# Tuning a nanobody against FkpA

The target is the FKBP-type domain of FkpA, a peptidyl-prolyl cis-trans isomerase from Escherichia coli O6:H1: SDTVVVNYKGTLIDGKEFDNSYTRGEPLSFRLDGVIPGWTEGLKNIKKGGKIKLVIPPELAYGKAGVPGIPPNSTLVFDVELLDVK

The starting binder is a 122-residue nanobody: QWQLVESGGGLVQAGGSLRLSCTASGFTSNILDMGWYRQTAGNEREWVAAITDGGTTYYADSVKGRFTISRDNAKNTVYLQMNSLKPEDTAVYYCAASEYMSYAGPNPFEYWGQGTPVTVSS

Modelled complex:
């Protein structure tokens, strides 16, 4: 499976931000088989240098249980910039 | 080698209180987001409470107003004060940690303790 190097920002559908690599100051690397399913599916469709907005339903993210900072049944919006594929 | 060591679990009567502790050691970074999950027999782990390195706290609705998460950074320890305990709070409680809660993966937390059982009897 590919490893991607990305910058990203994640928000709830009301615009509330829950994650942001840009404020952290460095890109992050992820294996595509080690991310939430909505990322795996969404990032198959872009190339190095590309940007994509992912709108991910809860069943492809954290479901009805949620996680700290993400309420139950949340749709997640990610703006993802693909910097590299390894 | 990193460790997360939970303590403070046990048997308590309904209406009672317990304080759980989790001490982190052996991590390259001393900057950790930490939290507590619990698991009942036959069910998936569910999150209970979390606290970021910066002190922001989160609580599951089922425990809000009864449980308080806090941290002592000098001891690399997070606490879960559990008040007004109910039989449905009976579970194994797991400490969780991550250097940064990342919402790209299936769980924001990367590291897990062995769990400490809590039984609330009527």
């Amino acid at each position: 499976s590919d490893t991607v190097v990305v910058n990203y920002k994640g928000t709830l559908i009301d615009g509330k931000e829950f994650d942001n690599s840009y404020t952290r100051g460095e890109p992050l690397s992820f294996r595509l088989d080690g991310v939430i399913p909505g990322w795996t599916e969404g990032l198959k469709n872009i190339k190095k240098g590309g940007k994509i907005k992912l709108v991910i339903p809860p069943e492809l993210a954290y479901g009805k249980a949620g996680v700290p900072g993400i309420p139950p049944n949340s749709t997640l919006v990610f703006d993802v910039e693909l910097l590299d594929v390894k | 080698q990193w460790q997360l060591v939970e303590s403070g679990g046990g048997l308590v009567q309904a209406g009672g209180s317990l304080r759980l502790s989790c001490t982190a050691s052996g991590f390259t970074s001393n900057i950790l987001d930490m939290g507590w999950y619990r698991q009942t027999a036959g069910n998936e782990r569910e999150w209970v409470a979390a606290i970021t390195d910066g002190g922001t706290t989160y609580y599951a609705d089922s425990v809000k107003g009864r449980f308080t998460i806090s941290r002592d950074n000098a001891k690399n320890t997070v606490y879960l004060q559990m008040n007004s305990l109910k039989p449905e709070d009976t579970a194994v409680y797991y400490c969780a940690a991550s250097e940064y809660m990342s919402y790209a993966g299936p769980n924001p937390f990367e590291y897990w303790g062995q769990g400490t059982p809590v039984t609330v009897s009527s």

The site on FkpA combines a hydrophobic pocket around Tyr8, Phe30, Val35, Ile36 and Trp39 with a loop carrying Tyr62, Val67, Pro68, Gly69 and Ile70. The nanobody's CDR3 puts Ala104 in the pocket and Tyr103 between that loop and the target's Phe18 and Asp19. Framework Trp47 and CDR2 residues Ala50 and Tyr58 also rest against the loop. Numbering is sequential along each chain, without an antibody scheme.

All structures and binding outcomes here are computed, and none comes from an experiment. Each mutant is built on and compared with the baseline, the best design so far.

## p.Gly105Pro + p.Pro108Ala

This CDR3 pair comes out far behind in the prediction. In the baseline, the backbone of Gly105 hydrogen-bonds to FkpA Tyr62, and Pro108 leans on FkpA Val67. The mutant cannot be placed reliably, so its contacts are unknown. A rigid proline may distort the loop where glycine sat, but either substitution could be responsible.

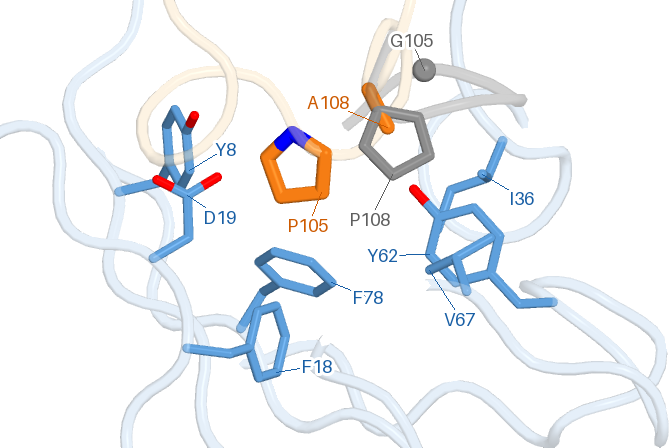
The p.Gly105Pro + p.Pro108Ala mutant overlaid on the baseline pose near FkpA Tyr62 and Val67, with old side chains gray, new ones orange and target residues blue. The close-ups each come from a single predicted structure, whose polar contacts are dashed; the text follows the consensus of the predictions, so the two can differ.

## p.Ser102Asn + p.Gly105Asp + p.Pro108Leu

Together, these substitutions are predicted to improve binding, and the mutant becomes the baseline. Leu108 reaches FkpA Tyr62 and Pro68 as well as Val67. Asp105 keeps the backbone hydrogen bond, while Asn102, like the serine, only grazes the target. Nearby, binder Met101 gains contact with FkpA Pro68, and binder Pro106 with FkpA Ile36. Leucine's wider nonpolar reach is a plausible cause, though it is not tested alone.

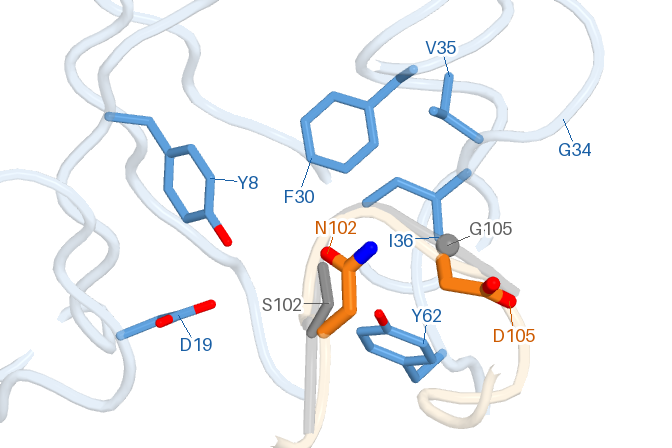
The p.Ser102Asn and p.Gly105Asp substitutions beside FkpA Tyr8, Phe30 and Tyr62.

## p.Tyr100Gly + p.Ala104Val

Predicted binding is stronger with this pair, and both substitutions carry forward. Val104 retains alanine's contacts with FkpA Phe30, Val35 and Trp39 and its backbone bond to Ile36, then adds the target's Tyr8. Gly100 gives up tyrosine's packing against FkpA Arg24 and Leu28, while the backbone of binder Met101 now bonds to that arginine. Valine's extra methyl groups may fill the pocket better, and glycine may help the loop settle.

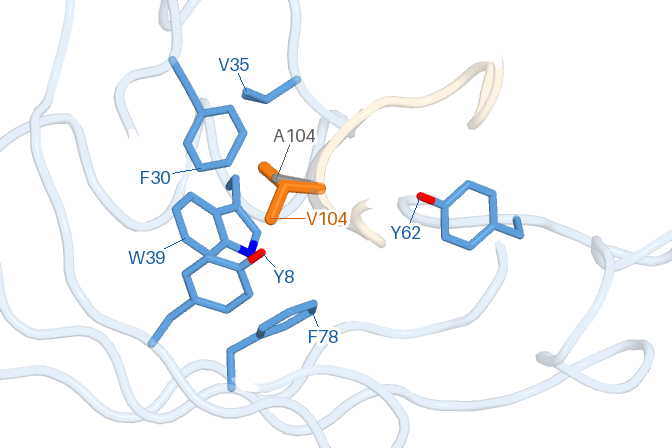
The p.Ala104Val substitution among FkpA Tyr8, Phe30, Val35 and Trp39.

## p.Tyr103Phe + p.Val104Ile + p.Leu108Tyr

This triple mutant is predicted to bind much more weakly and is dropped. Phe103 lacks the hydroxyl that bonds to the backbone of FkpA Pro68, and it no longer packs against that proline or the target's Tyr62. Ile104 extends to FkpA Phe78, and Tyr108 covers the same residues as leucine. Either the lost bond or crowding by the larger side chains could explain the result.

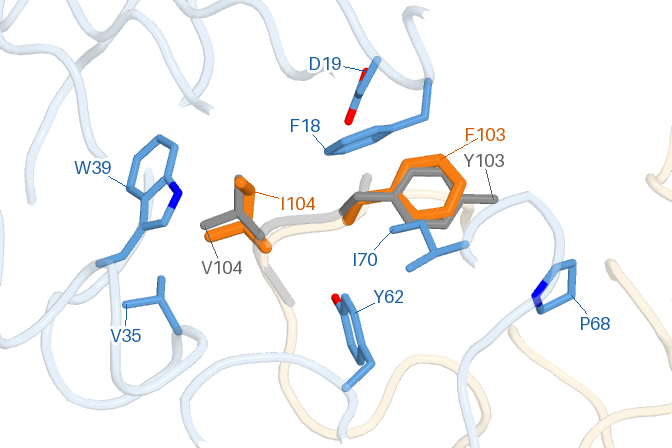
The p.Tyr103Phe and p.Val104Ile substitutions with FkpA Phe18, Trp39, Tyr62 and Pro68.

## p.Tyr103Phe

On its own, p.Tyr103Phe is predicted to impair binding severely, so tyrosine stays. The ring keeps its packing partners, and the backbone still bonds to FkpA Asp19 and Tyr62. What disappears is the hydroxyl's bond to the backbone of FkpA Pro68, along with a contact between binder Pro106 and FkpA Gly34. The hydroxyl therefore looks important, probably because it satisfies a backbone carbonyl in largely nonpolar surroundings.

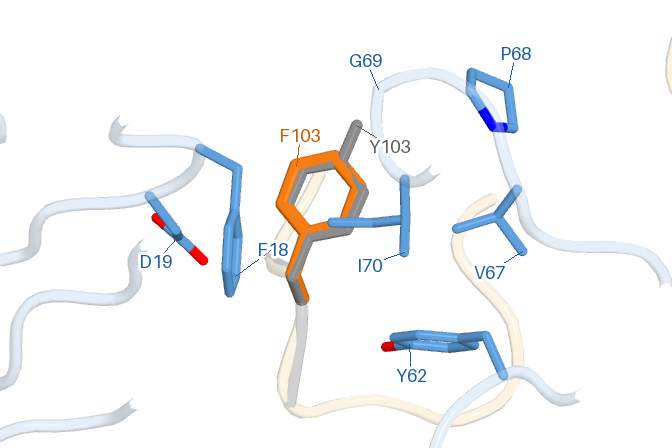
The p.Tyr103Phe substitution beside FkpA Asp19, Tyr62 and Pro68.

## p.Val104Leu + p.Pro106Glu + p.Leu108Phe

The prediction puts this combination far behind the baseline. Leu104 trades FkpA Val35 for Leu28 and Phe78, Glu106 forms a backbone bond with FkpA Gly34, and Phe108 adds FkpA Tyr62. Meanwhile, binder Met101 and Tyr103 lose their backbone bonds to the target's Arg24 and Asp19, respectively. The added bulk may push CDR3 out of its preferred position.

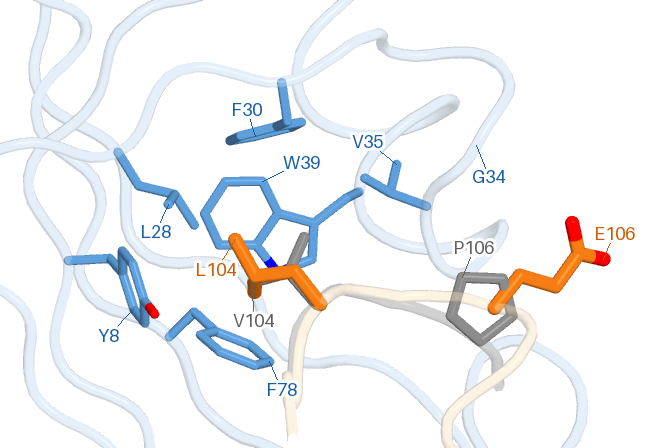
The p.Val104Leu and p.Pro106Glu substitutions near FkpA Leu28, Gly34, Val35 and Phe78.

## p.Asp105Arg

With arginine at 105, the nanobody is predicted to bind more tightly, making this the new baseline. The backbone bond to FkpA Tyr62 persists, and the residue now lies against FkpA Phe30, although binder Pro106 loses touch with the target's Gly34 and Ile36. Arginine's long chain and flat, cationic tip suit an aromatic neighbour, which may explain the gain. Removing the negative charge could also help.

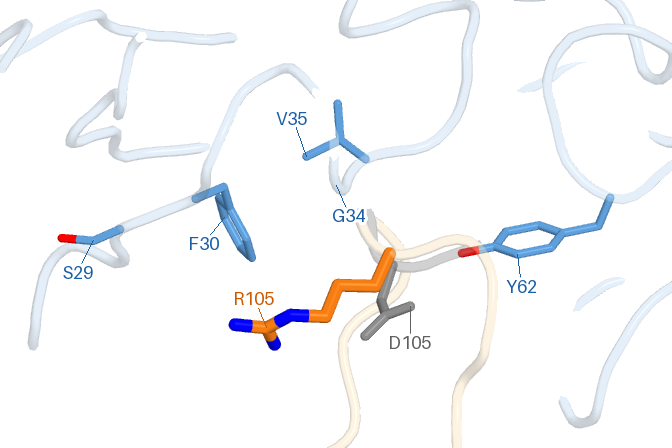
The p.Asp105Arg substitution near FkpA Phe30, Val35 and Tyr62.

## p.Asn102Ser

Restoring serine at 102 leaves predicted binding about the same, and the baseline keeps asparagine. Both residues touch FkpA Phe30, and serine adds a hydrogen bond to FkpA Tyr8. That bond may only repay the cost of taking its partners out of water.

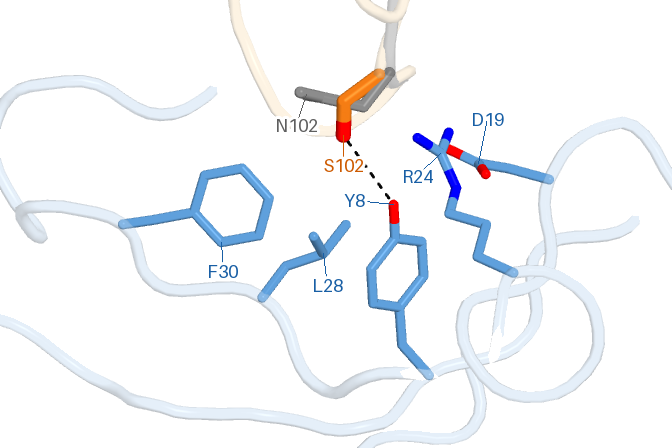
The p.Asn102Ser substitution beside FkpA Tyr8 and Phe30.

## p.Tyr103Ile

Predicted binding is far weaker with isoleucine at 103. It still touches FkpA Phe18, Tyr62 and Ile70, but loses the target's Asp19, Val67 and Pro68 and every hydrogen bond the tyrosine made. A short, branched side chain apparently cannot span this space, so Tyr103 is retained.

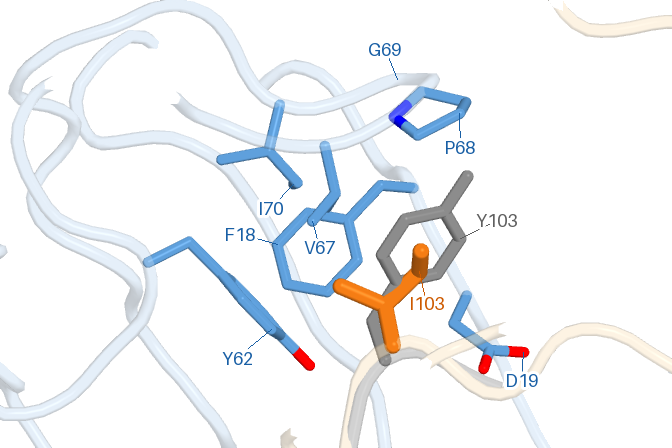
The p.Tyr103Ile substitution among FkpA Phe18, Tyr62, Pro68 and Ile70.

## p.Leu108Ala

Trimming Leu108 to alanine is predicted to impair binding greatly. Leucine covers FkpA Val67 and Pro68, whereas alanine reaches only the valine. Binder Phe109 picks up contact with the proline without making up the loss. This nonpolar patch seems to need more side chain than a methyl group offers.

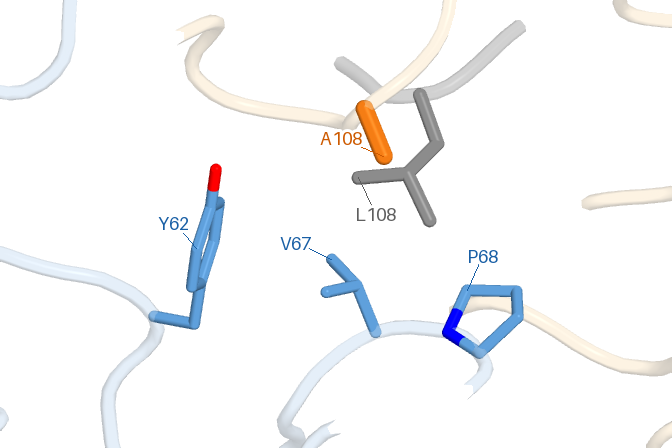
The p.Leu108Ala substitution facing FkpA Tyr62, Val67 and Pro68.

## p.Tyr58Val + p.Phe109Glu

These two substitutions land far behind in the prediction. Tyr58 normally rests on FkpA Pro68 and Gly69, and Phe109 just brushes that proline. Neither replacement holds a lasting contact. The nanobody shifts, and its Trp47 and Ala50 lose their packing against the same loop. Losing the tyrosine ring is a plausible cause, but the new charge may contribute.

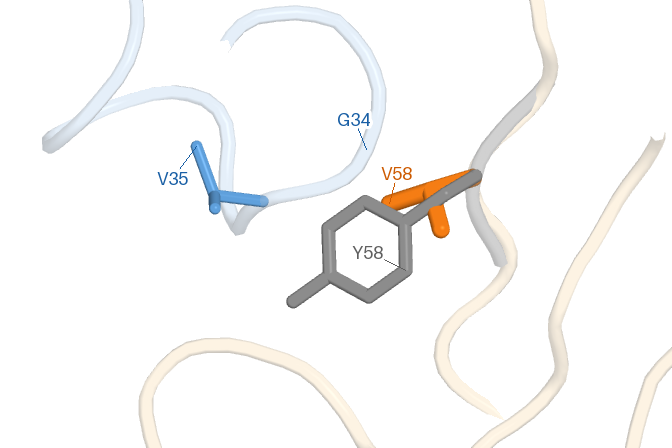
The p.Tyr58Val substitution, with the baseline overlaid on the new pose and FkpA Gly34 and Val35 drawn.

## p.Tyr58Ile + p.Val104Ile

The double isoleucine mutant is predicted to bind far more weakly. Ile58 keeps FkpA Pro68 but loses Gly69. Ile104 gives up valine's pocket contacts and backbone bond to FkpA Ile36, touching the target's Phe18 and Ile70 instead. Leaving the pocket probably costs a great deal, though it is unclear which substitution drives the move.

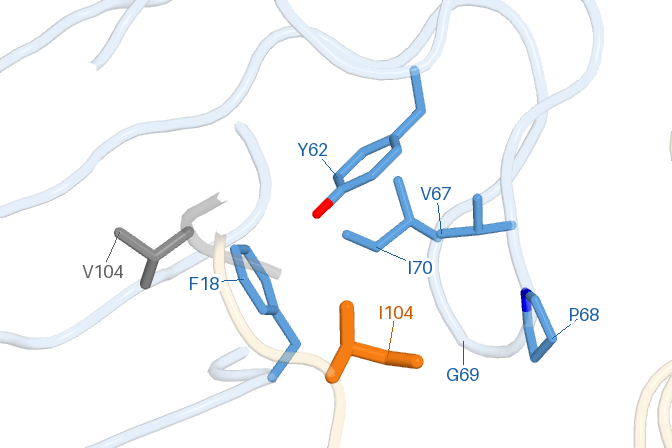
The p.Val104Ile substitution near FkpA Phe18 and Ile70, with the baseline overlaid on the new pose.

## p.Tyr58Leu + p.Tyr103Trp + p.Val104Asn

This set makes predicted binding much weaker. No dependable pose emerges, so there are no new contacts to interpret. On chemical grounds, tryptophan cannot reproduce tyrosine's hydroxyl bond to FkpA Pro68 in the same geometry, asparagine brings a polar amide to a greasy pocket, and leucine replaces a flat ring.

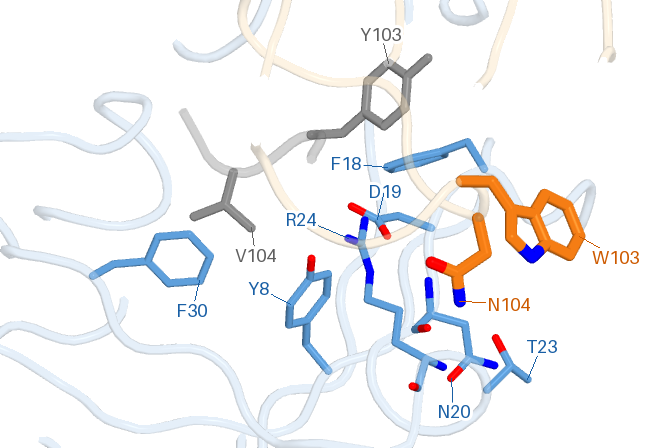
The p.Tyr103Trp and p.Val104Asn substitutions overlaid on the baseline pose near FkpA Tyr8, Phe18, Asp19 and Phe30.

## p.Tyr58Leu + p.Met101Glu + p.Val104Ile

Here too, the triple mutant comes out far behind in the prediction, and its placement is uncertain. The replaced residues hold the target's Pro68 loop, Arg24 and pocket, respectively. Disturbing all three regions may be too much, but the cause cannot be traced to any one.

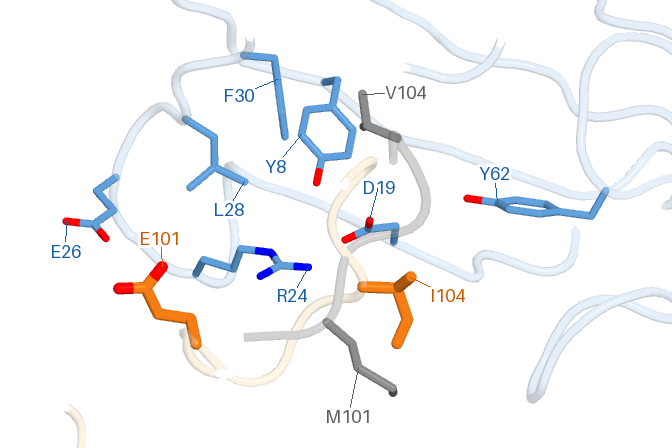
The p.Met101Glu and p.Val104Ile substitutions overlaid on the baseline pose near FkpA Tyr8, Arg24, Glu26 and Phe30.

## p.Arg105Phe + p.Pro106Met

This hydrophobic pair comes out roughly level in the prediction and is not adopted. Phe105 keeps arginine's contacts and adds FkpA Leu28 and Val35. Met106 exchanges FkpA Val35 for Ile36 and a backbone bond to Gly34. Binder Asn102 changes partners, and Leu108 slips off FkpA Pro68, so gains and losses may cancel.

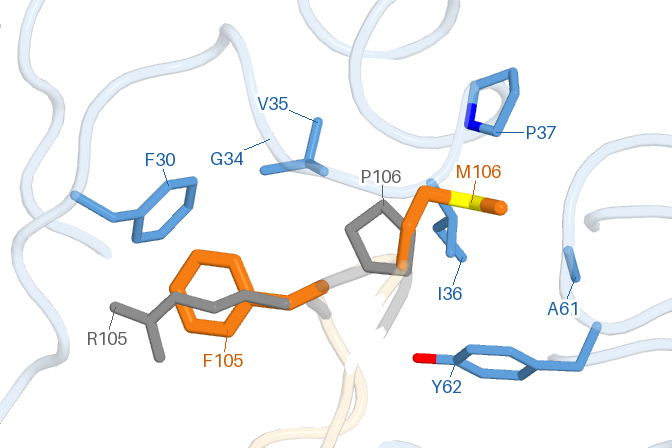
The p.Arg105Phe and p.Pro106Met substitutions beside FkpA Phe30, Gly34, Val35 and Ile36.

## p.Tyr58Ser + p.Arg105Gln

Serine at 58 with glutamine at 105 is predicted to impair binding sharply. Gln105 preserves the contact with FkpA Phe30 and the backbone bond to Tyr62, while Ser58 only skims FkpA Pro68 and Gly69. That points toward the missing ring, although the loss of arginine's charge cannot be excluded.

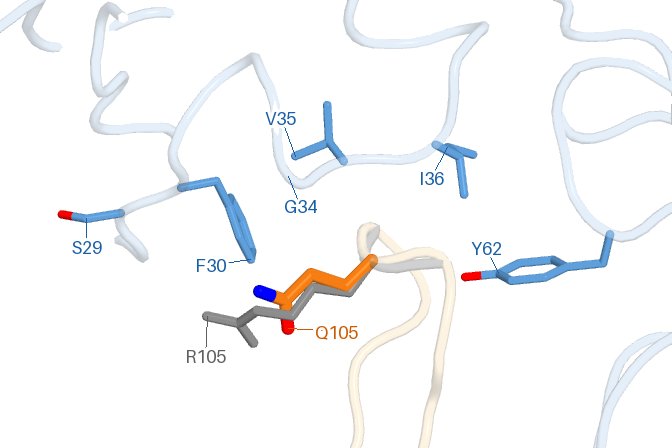
The p.Arg105Gln substitution near FkpA Phe30 and Tyr62.

## p.Met101Asp + p.Asn102Tyr + p.Val104Ile

With these CDR3 substitutions, the nanobody is predicted to bind much more weakly. Asp101 loses the backbone bond to FkpA Arg24, Tyr102 moves from FkpA Phe30 to Arg24 and Leu28, and Ile104 adds FkpA Leu28 and Phe78. Binder Tyr103, Arg105 and Leu108 each lose some packing, suggesting that the new contacts come at the expense of the loop's overall fit.

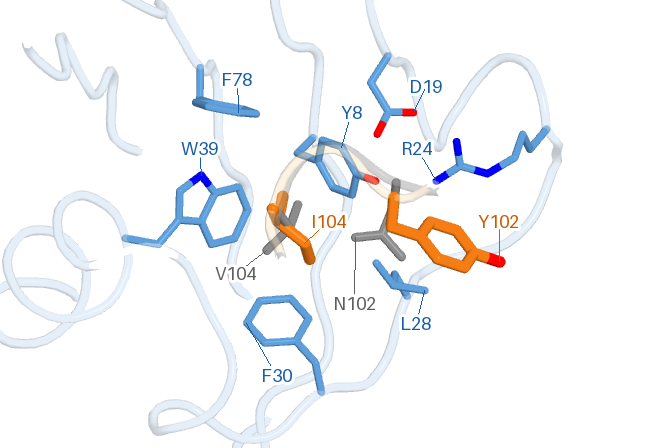
The p.Asn102Tyr and p.Val104Ile substitutions among FkpA Arg24, Leu28, Phe30 and Phe78.

## p.Ile31Asn

Predicted binding is essentially unchanged by p.Ile31Asn, and the baseline stands. Neither side chain at this CDR1 position makes persistent contact with FkpA, which fits the neutral result.

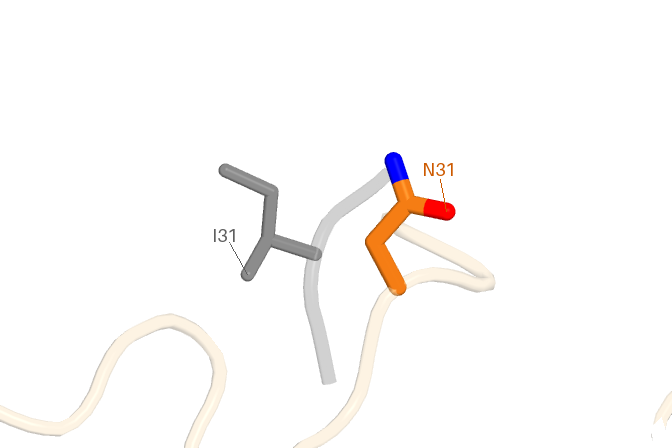
The p.Ile31Asn substitution, with no target residue close enough to draw.

## p.Leu108Asp

Aspartate at 108 falls far behind leucine in the prediction. Like alanine, it keeps FkpA Val67 and loses Pro68. It also places a charged group beside a nonpolar surface, where shedding water is likely to be costly.

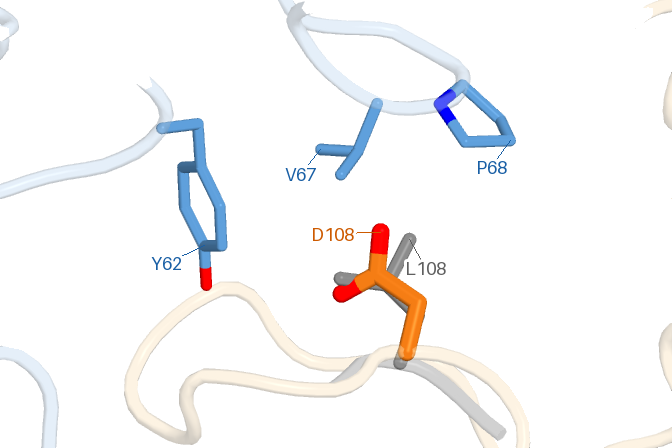
The p.Leu108Asp substitution facing FkpA Tyr62, Val67 and Pro68.

## The resulting design

The best design is the baseline established by p.Asp105Arg: QWQLVESGGGLVQAGGSLRLSCTASGFTSNILDMGWYRQTAGNEREWVAAITDGGTTYYADSVKGRFTISRDNAKNTVYLQMNSLKPEDTAVYYCAASEGMNYVRPNLFEYWGQGTPVTVSS

Relative to the start, it carries p.Tyr100Gly + p.Ser102Asn + p.Ala104Val + p.Gly105Arg + p.Pro108Leu. Its predicted binding is far stronger, and its interface is modelled with confidence.

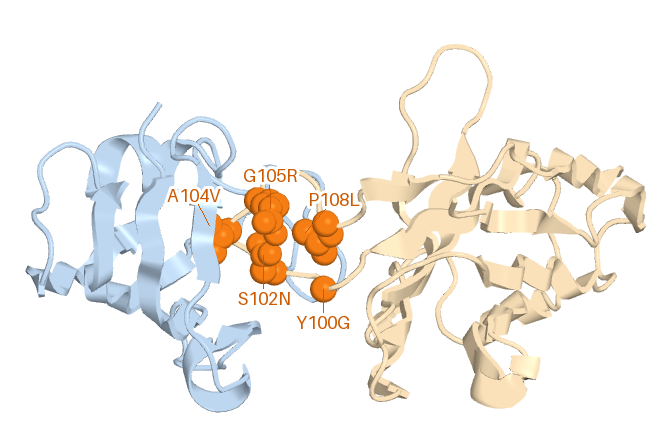
The whole final complex, with FkpA pale blue, the nanobody pale orange and side chains that differ from the start as orange spheres.

## What FkpA wants from a binder

The predictions favor tyrosine at binder position 103, with its ring packed against the target and its hydroxyl bonded to the backbone of FkpA Pro68. Even phenylalanine falls well short. At 104 they favor a compact hydrophobic residue, valine, with its backbone bonded to FkpA Ile36. Every mutant with a larger or polar residue there fares much worse, though each also carries other substitutions.

The target's Val67 to Gly69 stretch is best covered by binder Leu108 and Tyr58, supported by Trp47 and Ala50. The case for leucine rests on single substitutions, and that for Tyr58 only on combinations. At binder position 105, arginine beats aspartate, and phenylalanine paired with Met106 does about as well as arginine. Position 102 accepts serine or asparagine.

The predictions argue against removing the Tyr103 hydroxyl, putting a tiny or acidic residue at 108 and, less directly, losing the ring at 58. They also caution against adding bulk that gains contacts while unseating these anchors.